# Designing a minibinder against a cyanobacterial nucleotidyltransferase domain

A phenylalanine on one of the target's helices is the landmark of this site, which runs along that helix, through an acidic loop and onto a short strand. The target is a polymerase beta nucleotidyltransferase domain-containing protein from Cyanophyceae, possibly one domain of it, and the binder is a helical minibinder of 93 residues. Nothing here is measured: every structure and every effect on binding is a model's prediction.

Target sequence: MQSYILGARAREKVQLAQLKQRQNQGLEIAKQAAKLLRQEFGATRVILFGSMLKPHIHKNSDIDLAVWNLPKSDYFQAVGKLQGLSEFEIDLIEPDKAPAYIIEAIAQGIEI

Starting design: EEKIEELERLLDELIEAAKKDPDRFWRIARRNRKKLIKYYKESVKDERIQLLISLIFALFQFFRRFRGHPRGREKEFEEGLEEIEERFKKILQ

Predicted structure:
């Protein structure tokens, strides 16, 4: 009884540590994405919000970014460049087109 | 060229799945994501291929936004798919 319970707890600790490492990688990718948006596309403000800011992520958690002053003609090119940075899914949000629940989520985010 | 035809076929499959079978859409997207990133990086000198791949990535993002789709947004969804198709066509011209 106790030995298989200890094995399950050890496996859980490894899984939580792997998710934390993945979250740290996602935060670094988000910073690279924000820098790219400012430097290559002239964006003035980028906010990271959503699941990357939670205490623990899920395996399929994506990176949610809100961007200001991205020219509309550059949106698809920006999406492509951001997705080329890593295997993380990145969701690039234009706040002037976002629904109210997304605006509320952005308000709980952090500027990066 | 052959990559453009492959990307065109992939877009057609993705649009059809987006309308009829969301689980099939996710399977196609997951199956092709690594290859699309590889094509994007290899095509640094081919702006047209990079733009086509960027549209497919935008389609992935757009479809994620409608996962758990609220009622009354069906027209918005269909218009978004049409815009992506129109932009794809324009790049090929």
């Amino acid at each position: 009884m106790q030995s298989y319970i200890l094995g399950a707890r050890a496996r859980e600790k490894v899984q939580l540590a792997q998710l934390k490492q993945r979250q740290n990688q996602g935060l670094e990718i988000a910073k690279q994405a924000a820098k790219l948006l400012r430097q290559e596309f002239g964006a003035t403000r980028v906010i990271l919000f959503g699941s990357m800011l939670k205490p623990h992520i899920h395996k399929n958690s994506d990176i949610d970014l809100a961007v200001w002053n991205l020219p509309k003609s550059d949106y698809f090119q920006a999406v492509g460049k951001l997705q080329g940075l890593s295997e993380f899914e990145i969701d690039l949000i234009e706040p002037d087109k976002a629904p109210a629940y997304i605006i509320e989520a952005i308000a709980q985010g952090i500027e990066i | 060229e052959e990559k453009i035809e492959e990307l065109e076929r992939l877009l057609d499959e993705l649009i059809e799945a987006a309308k009829k079978d969301p689980d099939r859409f996710w399977r196609i997207a997951r199956r092709n994501r690594k290859k699309l990133i590889k094509y994007y990086k290899e095509s640094v000198k081919d702006e047209r291929i990079q733009l086509l791949i960027s549209l497919i990535f935008a389609l992935f993002q757009f479809f994620r936004r409608f996962r758990g789709h609220p009622r009354g947004r069906e027209k918005e969804f269909e218009e978004g798919l049409e815009e992506i198709e129109e932009r794809f066509k324009k790049i090929l011209q």

That phenylalanine, target Phe76, starts out against binder Leu55, Ala58 and Arg87. Binder Tyr40 lies over target Gly80 and Lys81, while binder Arg33, Gln61, Arg64 and Arg65 make polar contacts around the loop and strand. Each trial edits the working design, the best so far, and is compared with it.

## The first three helices of the binder

Trial 1 combines Lys20Asn in helix 1 with Ile49Val in helix 3, and predicted binding is essentially unchanged. Neither position holds a lasting contact with the target, before or after. Binder Arg65 newly meets target Ile93, but the edits are not kept.

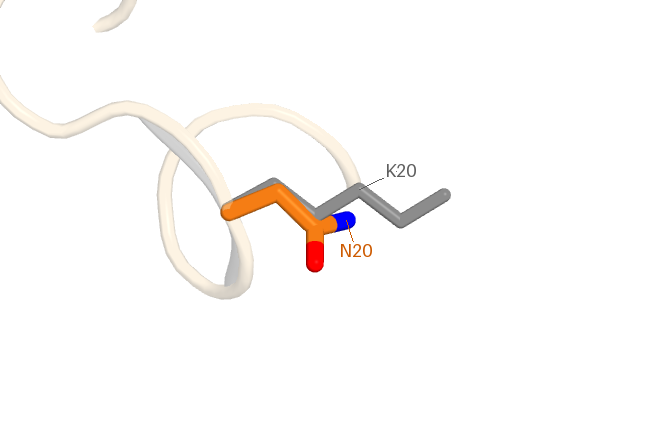
Lys20Asn, with no target residue near enough to draw; close-ups show old side chains in gray, new ones in orange and target residues in blue. Each close-up shows one of several predicted models, with close polar atoms joined by dashes; only those that persist from model to model count as bonds in the text.

Trial 2, Tyr40Arg with Ser54Thr, ranks far worse. Tyr40, in helix 2, covers target Gly80 and Lys81 and hydrogen bonds to the Lys81 backbone. Ser54, in helix 3, only grazes target Phe76, Gln77, Val79 and Gly80. The variant cannot be placed reliably on the target, and this trial cannot separate the two edits.

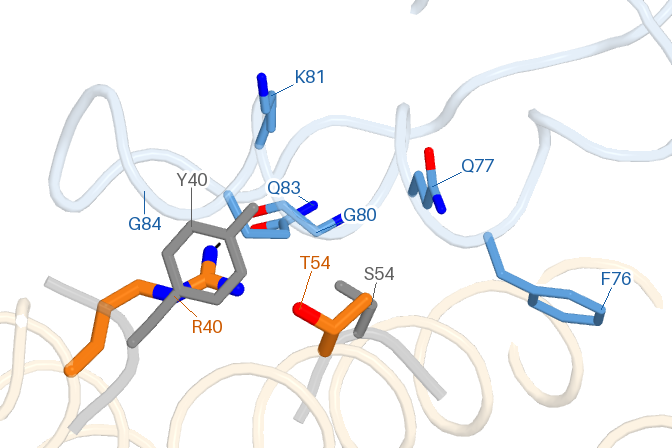
Tyr40Arg and Ser54Thr beside target Phe76, Gln77, Gly80, Lys81, Gln83 and Gly84.

Trial 3, Arg33Tyr in helix 2, gives a poorer predicted binder. The arginine forms a salt bridge with target Glu89 and hydrogen bonds to the backbone of Glu87 and Phe88. Tyrosine instead hydrogen bonds to target Gln83 and leans on Glu87, while binder Glu83 and Ile84 reach target Phe76. The acidic loop probably prefers a positive charge to a neutral ring.

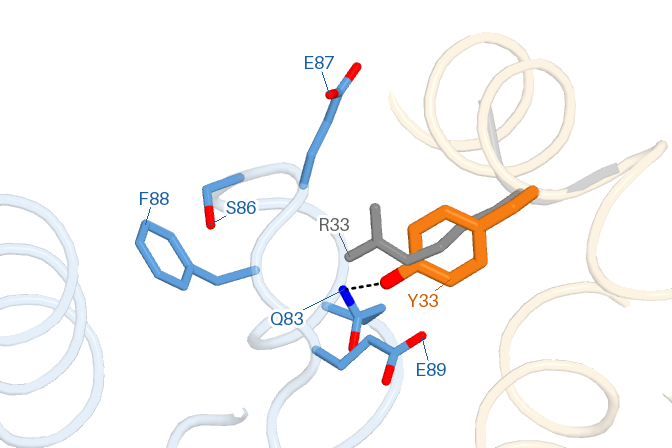
Arg33Tyr with target Gln83 and Ser86 through Glu89.

In trial 4, Arg33Leu and Ser54Leu together are predicted to be severely damaging. No dependable binding arrangement emerges. Leucine cannot supply the salt bridge or hydrogen bonds of Arg33, and it is much bulkier than Ser54, so either edit could be responsible.

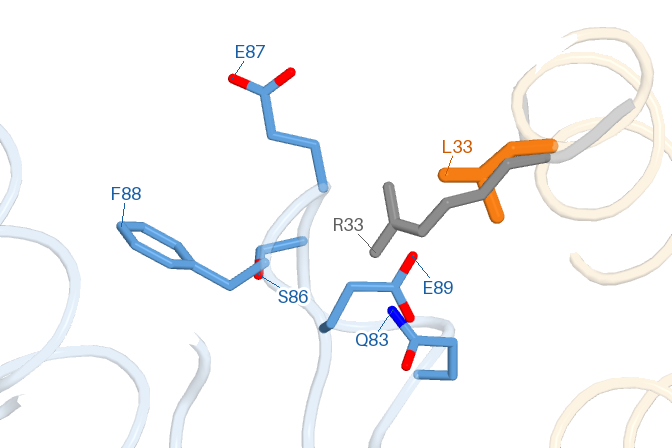
Arg33Leu, laid onto the earlier pose, with target Gln83 and Ser86 through Glu89.

Trial 5 makes Ser54Thr alone, and predicted binding is greatly reduced. One added methyl group leaves the model unable to settle on a complex. The serine's faint contacts probably reflect a tight space against the target helix near Gly80. This edit would suffice to explain trial 2, leaving the effect of Tyr40Arg unknown.

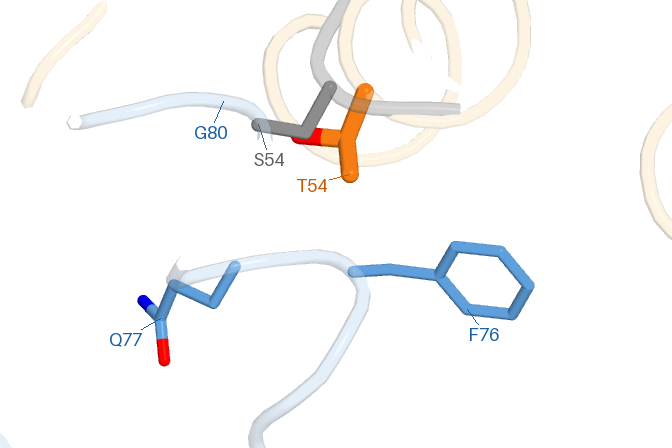
Ser54Thr facing target Phe76, Gln77 and Gly80.

Trial 6, Ala58Arg, ranks far worse. The alanine sits a helical turn beyond Ser54, against target Phe76, and with arginine the binder's placement becomes uncertain. A long, charged side chain likely cannot fit where a methyl group meets the ring.

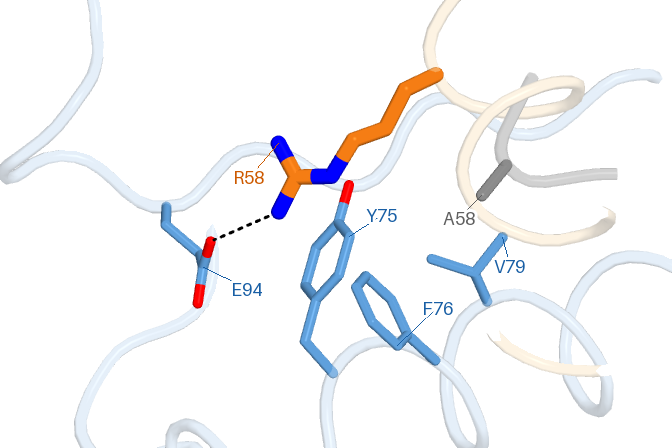
Ala58Arg with target Tyr75, Phe76, Val79 and Glu94.

## Lysines and arginines around the binder

Trial 7 pairs Lys41Arg with Arg73Trp and is predicted to bind more tightly. In helix 2, Lys41 only brushes target Gly84, whereas arginine hydrogen bonds to the backbone of Gly84 and Leu85, a good match for carbonyls at the end of a helix. In helix 4, Arg73 has no persistent partner, whereas tryptophan rests against target Tyr101. Binder Phe88 and Ile91 also reach target Phe76, although binder Arg87 nears the like charge of target Lys97. Either edit may supply the gain, and both enter the working design.

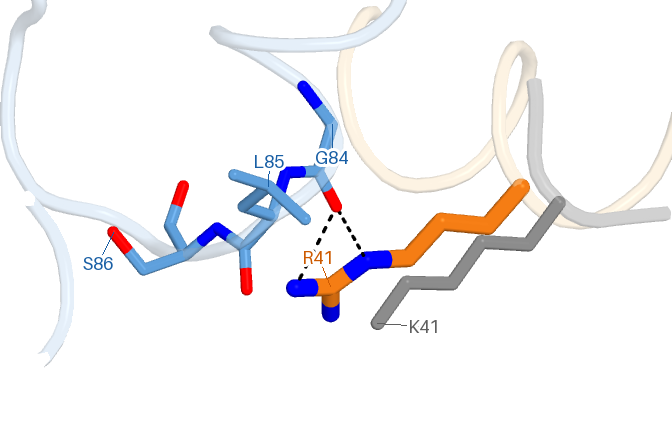
Lys41Arg with target Gly84, Leu85 and Ser86.

Trial 8, Lys19Arg in helix 1, ranks better and is carried forward. Neither side chain engages the target, so local contacts do not explain the result. Elsewhere, binder Gln61 gains target Val79 and a hydrogen bond to the Ile90 backbone, and binder Phe62 meets target Tyr75. Binder Arg64 lets go of target Ile90 and Asp91, and binder Arg87 moves away from target Lys97.

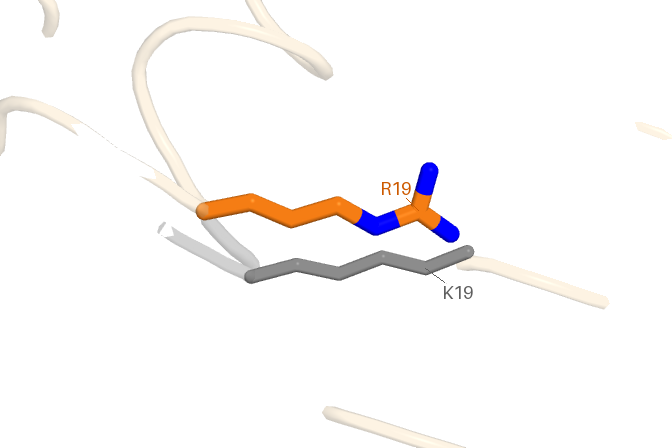
Lys19Arg, with no target residue close enough to draw.

## Aromatic contacts and outlying positions

Trial 9, Tyr40His with Phe57Ala, yields a much poorer predicted binder. Tyr40 spans target Gly80, Lys81 and Gly84, but histidine only skims the glycines and lacks the backbone hydrogen bond. Phe57, in helix 3, lies against target Gln83, which alanine hardly reaches. The binder shifts, and its Arg33 and Arg41 lose hydrogen bonds to the target's Glu87 and Gly84 backbone, respectively. Large rings probably help seat the binder on this helix, though neither edit is isolated.

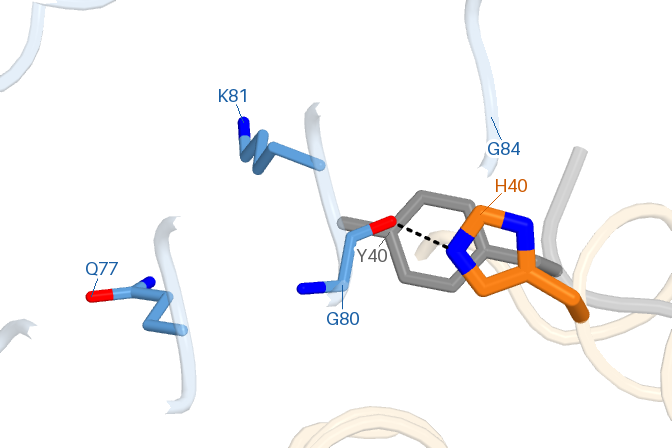
Tyr40His with target Gln77, Gly80, Lys81 and Gly84.

Trial 10, Lys3Leu, is predicted to be tolerated. This helix 1 position makes no regular contact with the target as either residue, and the working design stays as it is.

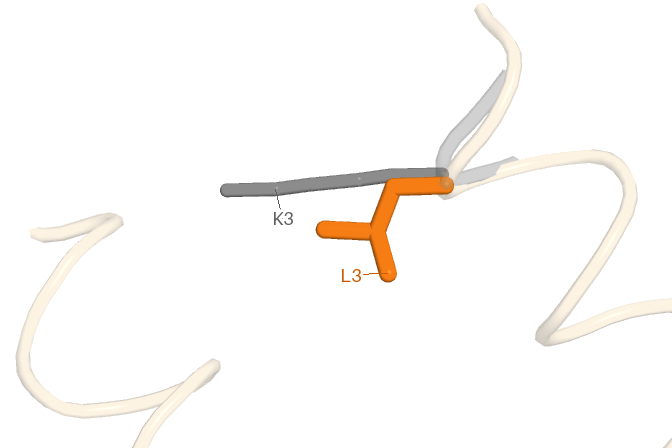
Lys3Leu, with no target residue within drawing range.

With Phe62Trp, trial 11 is predicted to bind far more weakly. The phenylalanine, in helix 3, nestles against target Tyr75 and Phe76, while tryptophan keeps hold of neither. Binder Arg64 replaces Arg65 in the salt bridge to target Asp91, and binder Trp73 loses target Ile93 and Ala98. The larger ring seems not to fit, unsettling contacts farther away.

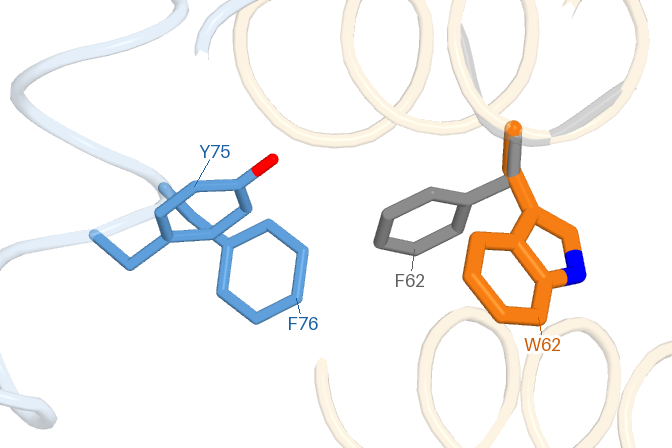
Phe62Trp with target Tyr75 and Phe76.

Trial 12, Glu5Arg, ranks about the same and is not kept. The charge reverses in helix 1, where neither residue has a stable target partner.

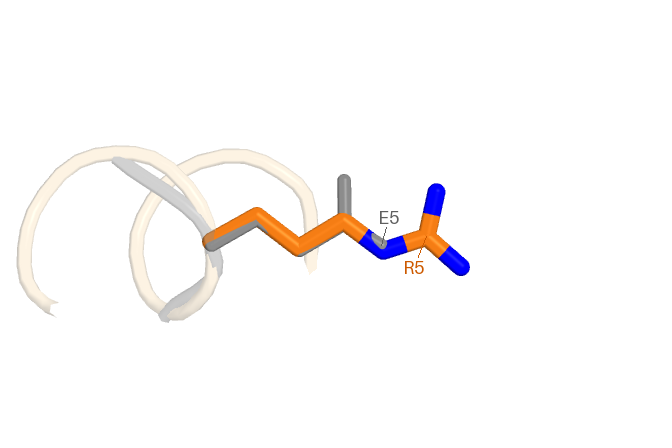
Glu5Arg, with no target residue near enough to show.

Asp23Glu, in trial 13, leaves predicted binding about where it was and is set aside. It lengthens an acidic side chain in helix 2 that stays clear of the interface.

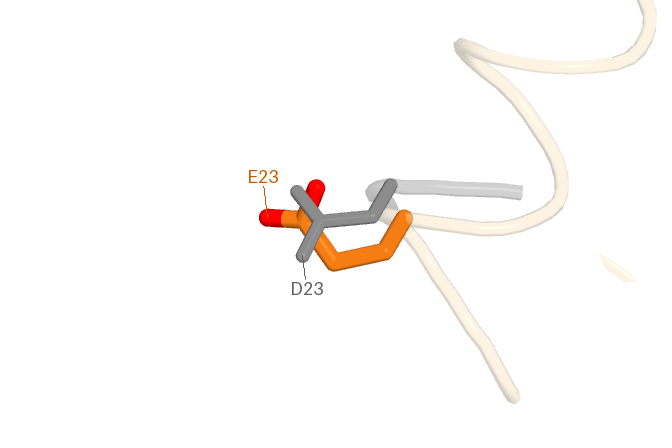
Asp23Glu, with no target residue close enough to appear.

Trial 14 combines Ile4Leu in helix 1 with Lys45Asn in a loop, and the pair is predicted to be tolerated. Neither position engages the target. Binder Arg87 gains a hydrogen bond to the target's Ser73 backbone, while binder Gln61 loses target Tyr75 and Val79. The working design stands.

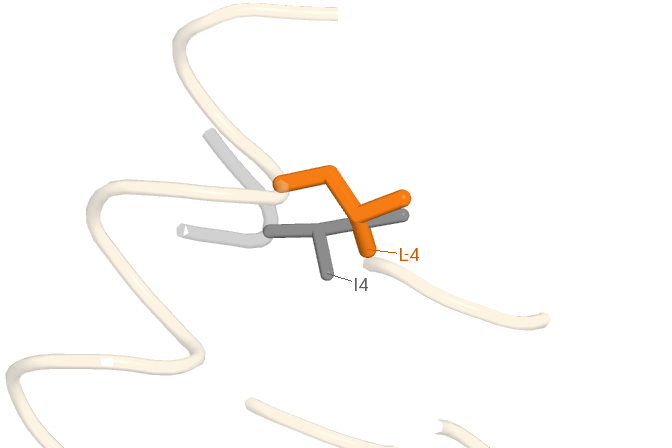
Ile4Leu, with no target residue near enough to draw.

## The center and edges of the interface

Trial 15, Ser54Glu with Arg64Tyr, ranks far worse. Glutamate reaches target Gly80 and forms a salt bridge with Lys81, but tyrosine, in helix 3, gives up the salt bridges of Arg64 to target Asp62 and Glu89. Binder Tyr40 and Gln61 lose backbone hydrogen bonds, and binder His69 leaves target Tyr101. Crowding at position 54, lost charge pairing or both could outweigh the new salt bridge.

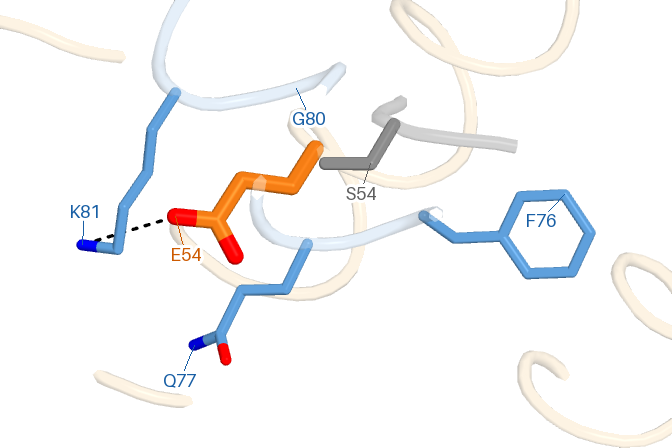
Ser54Glu with target Phe76, Gln77, Gly80 and Lys81.

In trial 16, Glu83Asp in helix 4 reduces predicted binding. The glutamate lies against target Phe76, whereas the shorter aspartate pairs with target Lys97. Binder Arg87 pairs with target Glu94 but also approaches Lys97. Although binder Phe88 gains target Phe76, binder Phe62 loses both that ring and Tyr75. The new salt bridges apparently do not repay the disturbed packing.

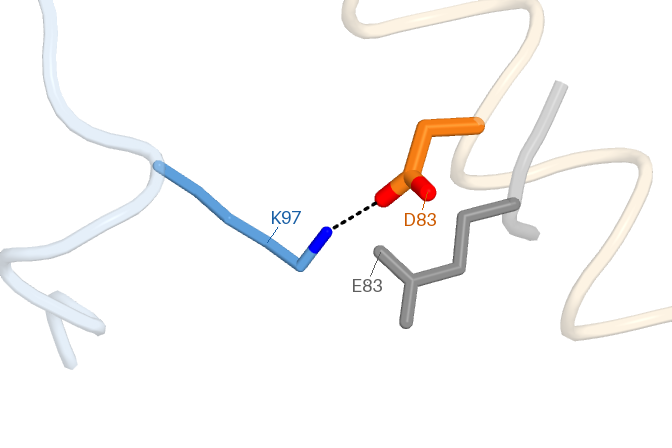
Glu83Asp with target Lys97, the old binder laid onto the new pose.

Trial 17, Lys34Gly in helix 2, ranks about the same and is not adopted. The lysine's contact with target Glu87 disappears, which suggests it contributes little.

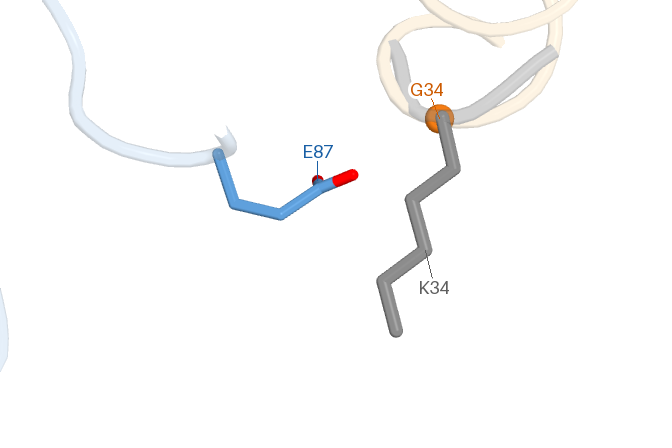
Lys34Gly with target Glu87.

Trial 18, His69Tyr in a binder loop, is predicted to bind more weakly. Histidine touches target Tyr101, and tyrosine keeps that contact and adds Pro99. However, binder Phe62 loses target Tyr75 and Phe76, and binder Gln61 loses its hydrogen bond to the target's Ile90 backbone. Extra contact at the edge may come at the center's expense.

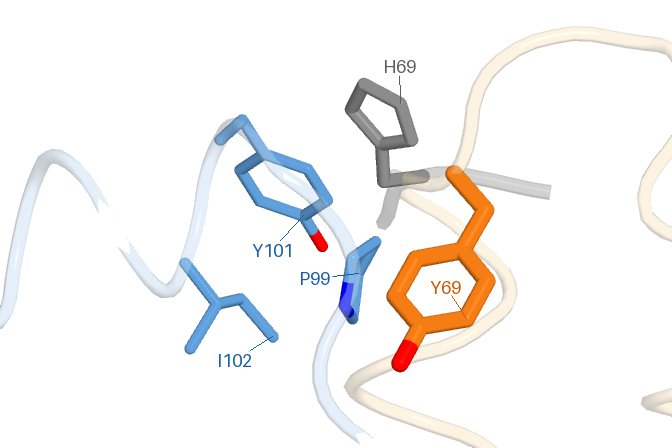
His69Tyr with target Pro99, Tyr101 and Ile102.

## The whole interface

The best design is the one from trial 8, carrying Lys19Arg, Lys41Arg and Arg73Trp. It ranks far better than the start, and its interface is predicted with confidence.

Final design: EEKIEELERLLDELIEAARKDPDRFWRIARRNRKKLIKYYRESVKDERIQLLISLIFALFQFFRRFRGHPRGWEKEFEEGLEEIEERFKKILQ

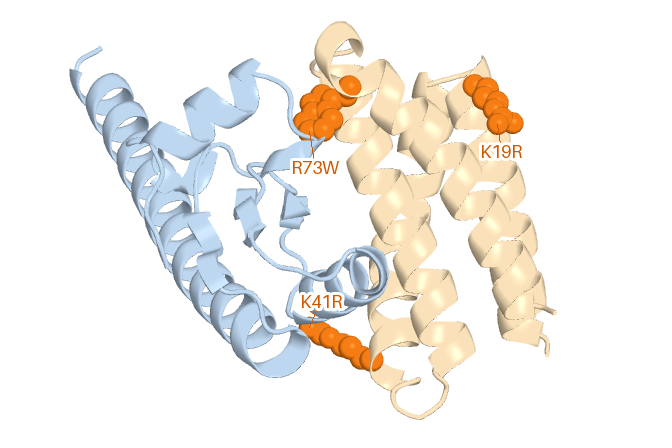
The final complex, with the target in pale blue, the binder in pale orange and side chains that differ from the start as orange spheres.

The predictions favor a close fit around target Tyr75 and Phe76, with binder Ala58 kept small, Phe62 kept as phenylalanine, and Leu55, Glu83, Ile84 and Arg87 also enclosing Phe76. Farther along that target helix, they favor the small Ser54 together with the rings of Tyr40 and Phe57, those two being tested only in combinations.

Toward the target's acidic loop and strand, the favored design offers positive charge and hydrogen bond donors: Arg33 for Glu89 and the loop backbone, Arg64 for Asp62 and Glu89, Arg65 for Asp91, and Gln61 for the strand backbone. The jointly introduced Arg41 and Trp73 extend the interface, the first to the target's Gly84 and Leu85 backbone, the second across its Ile93, Ala98, Pro99, Tyr101 and Ile102.

The predictions argue against enlarging binder positions 54, 58, 62 or 69, neutralizing Arg33 or shortening Glu83. Edits away from the interface mostly change little, with Lys19Arg the unexplained exception. A new contact is not favored when it costs the binder its fit against target Tyr75 and Phe76.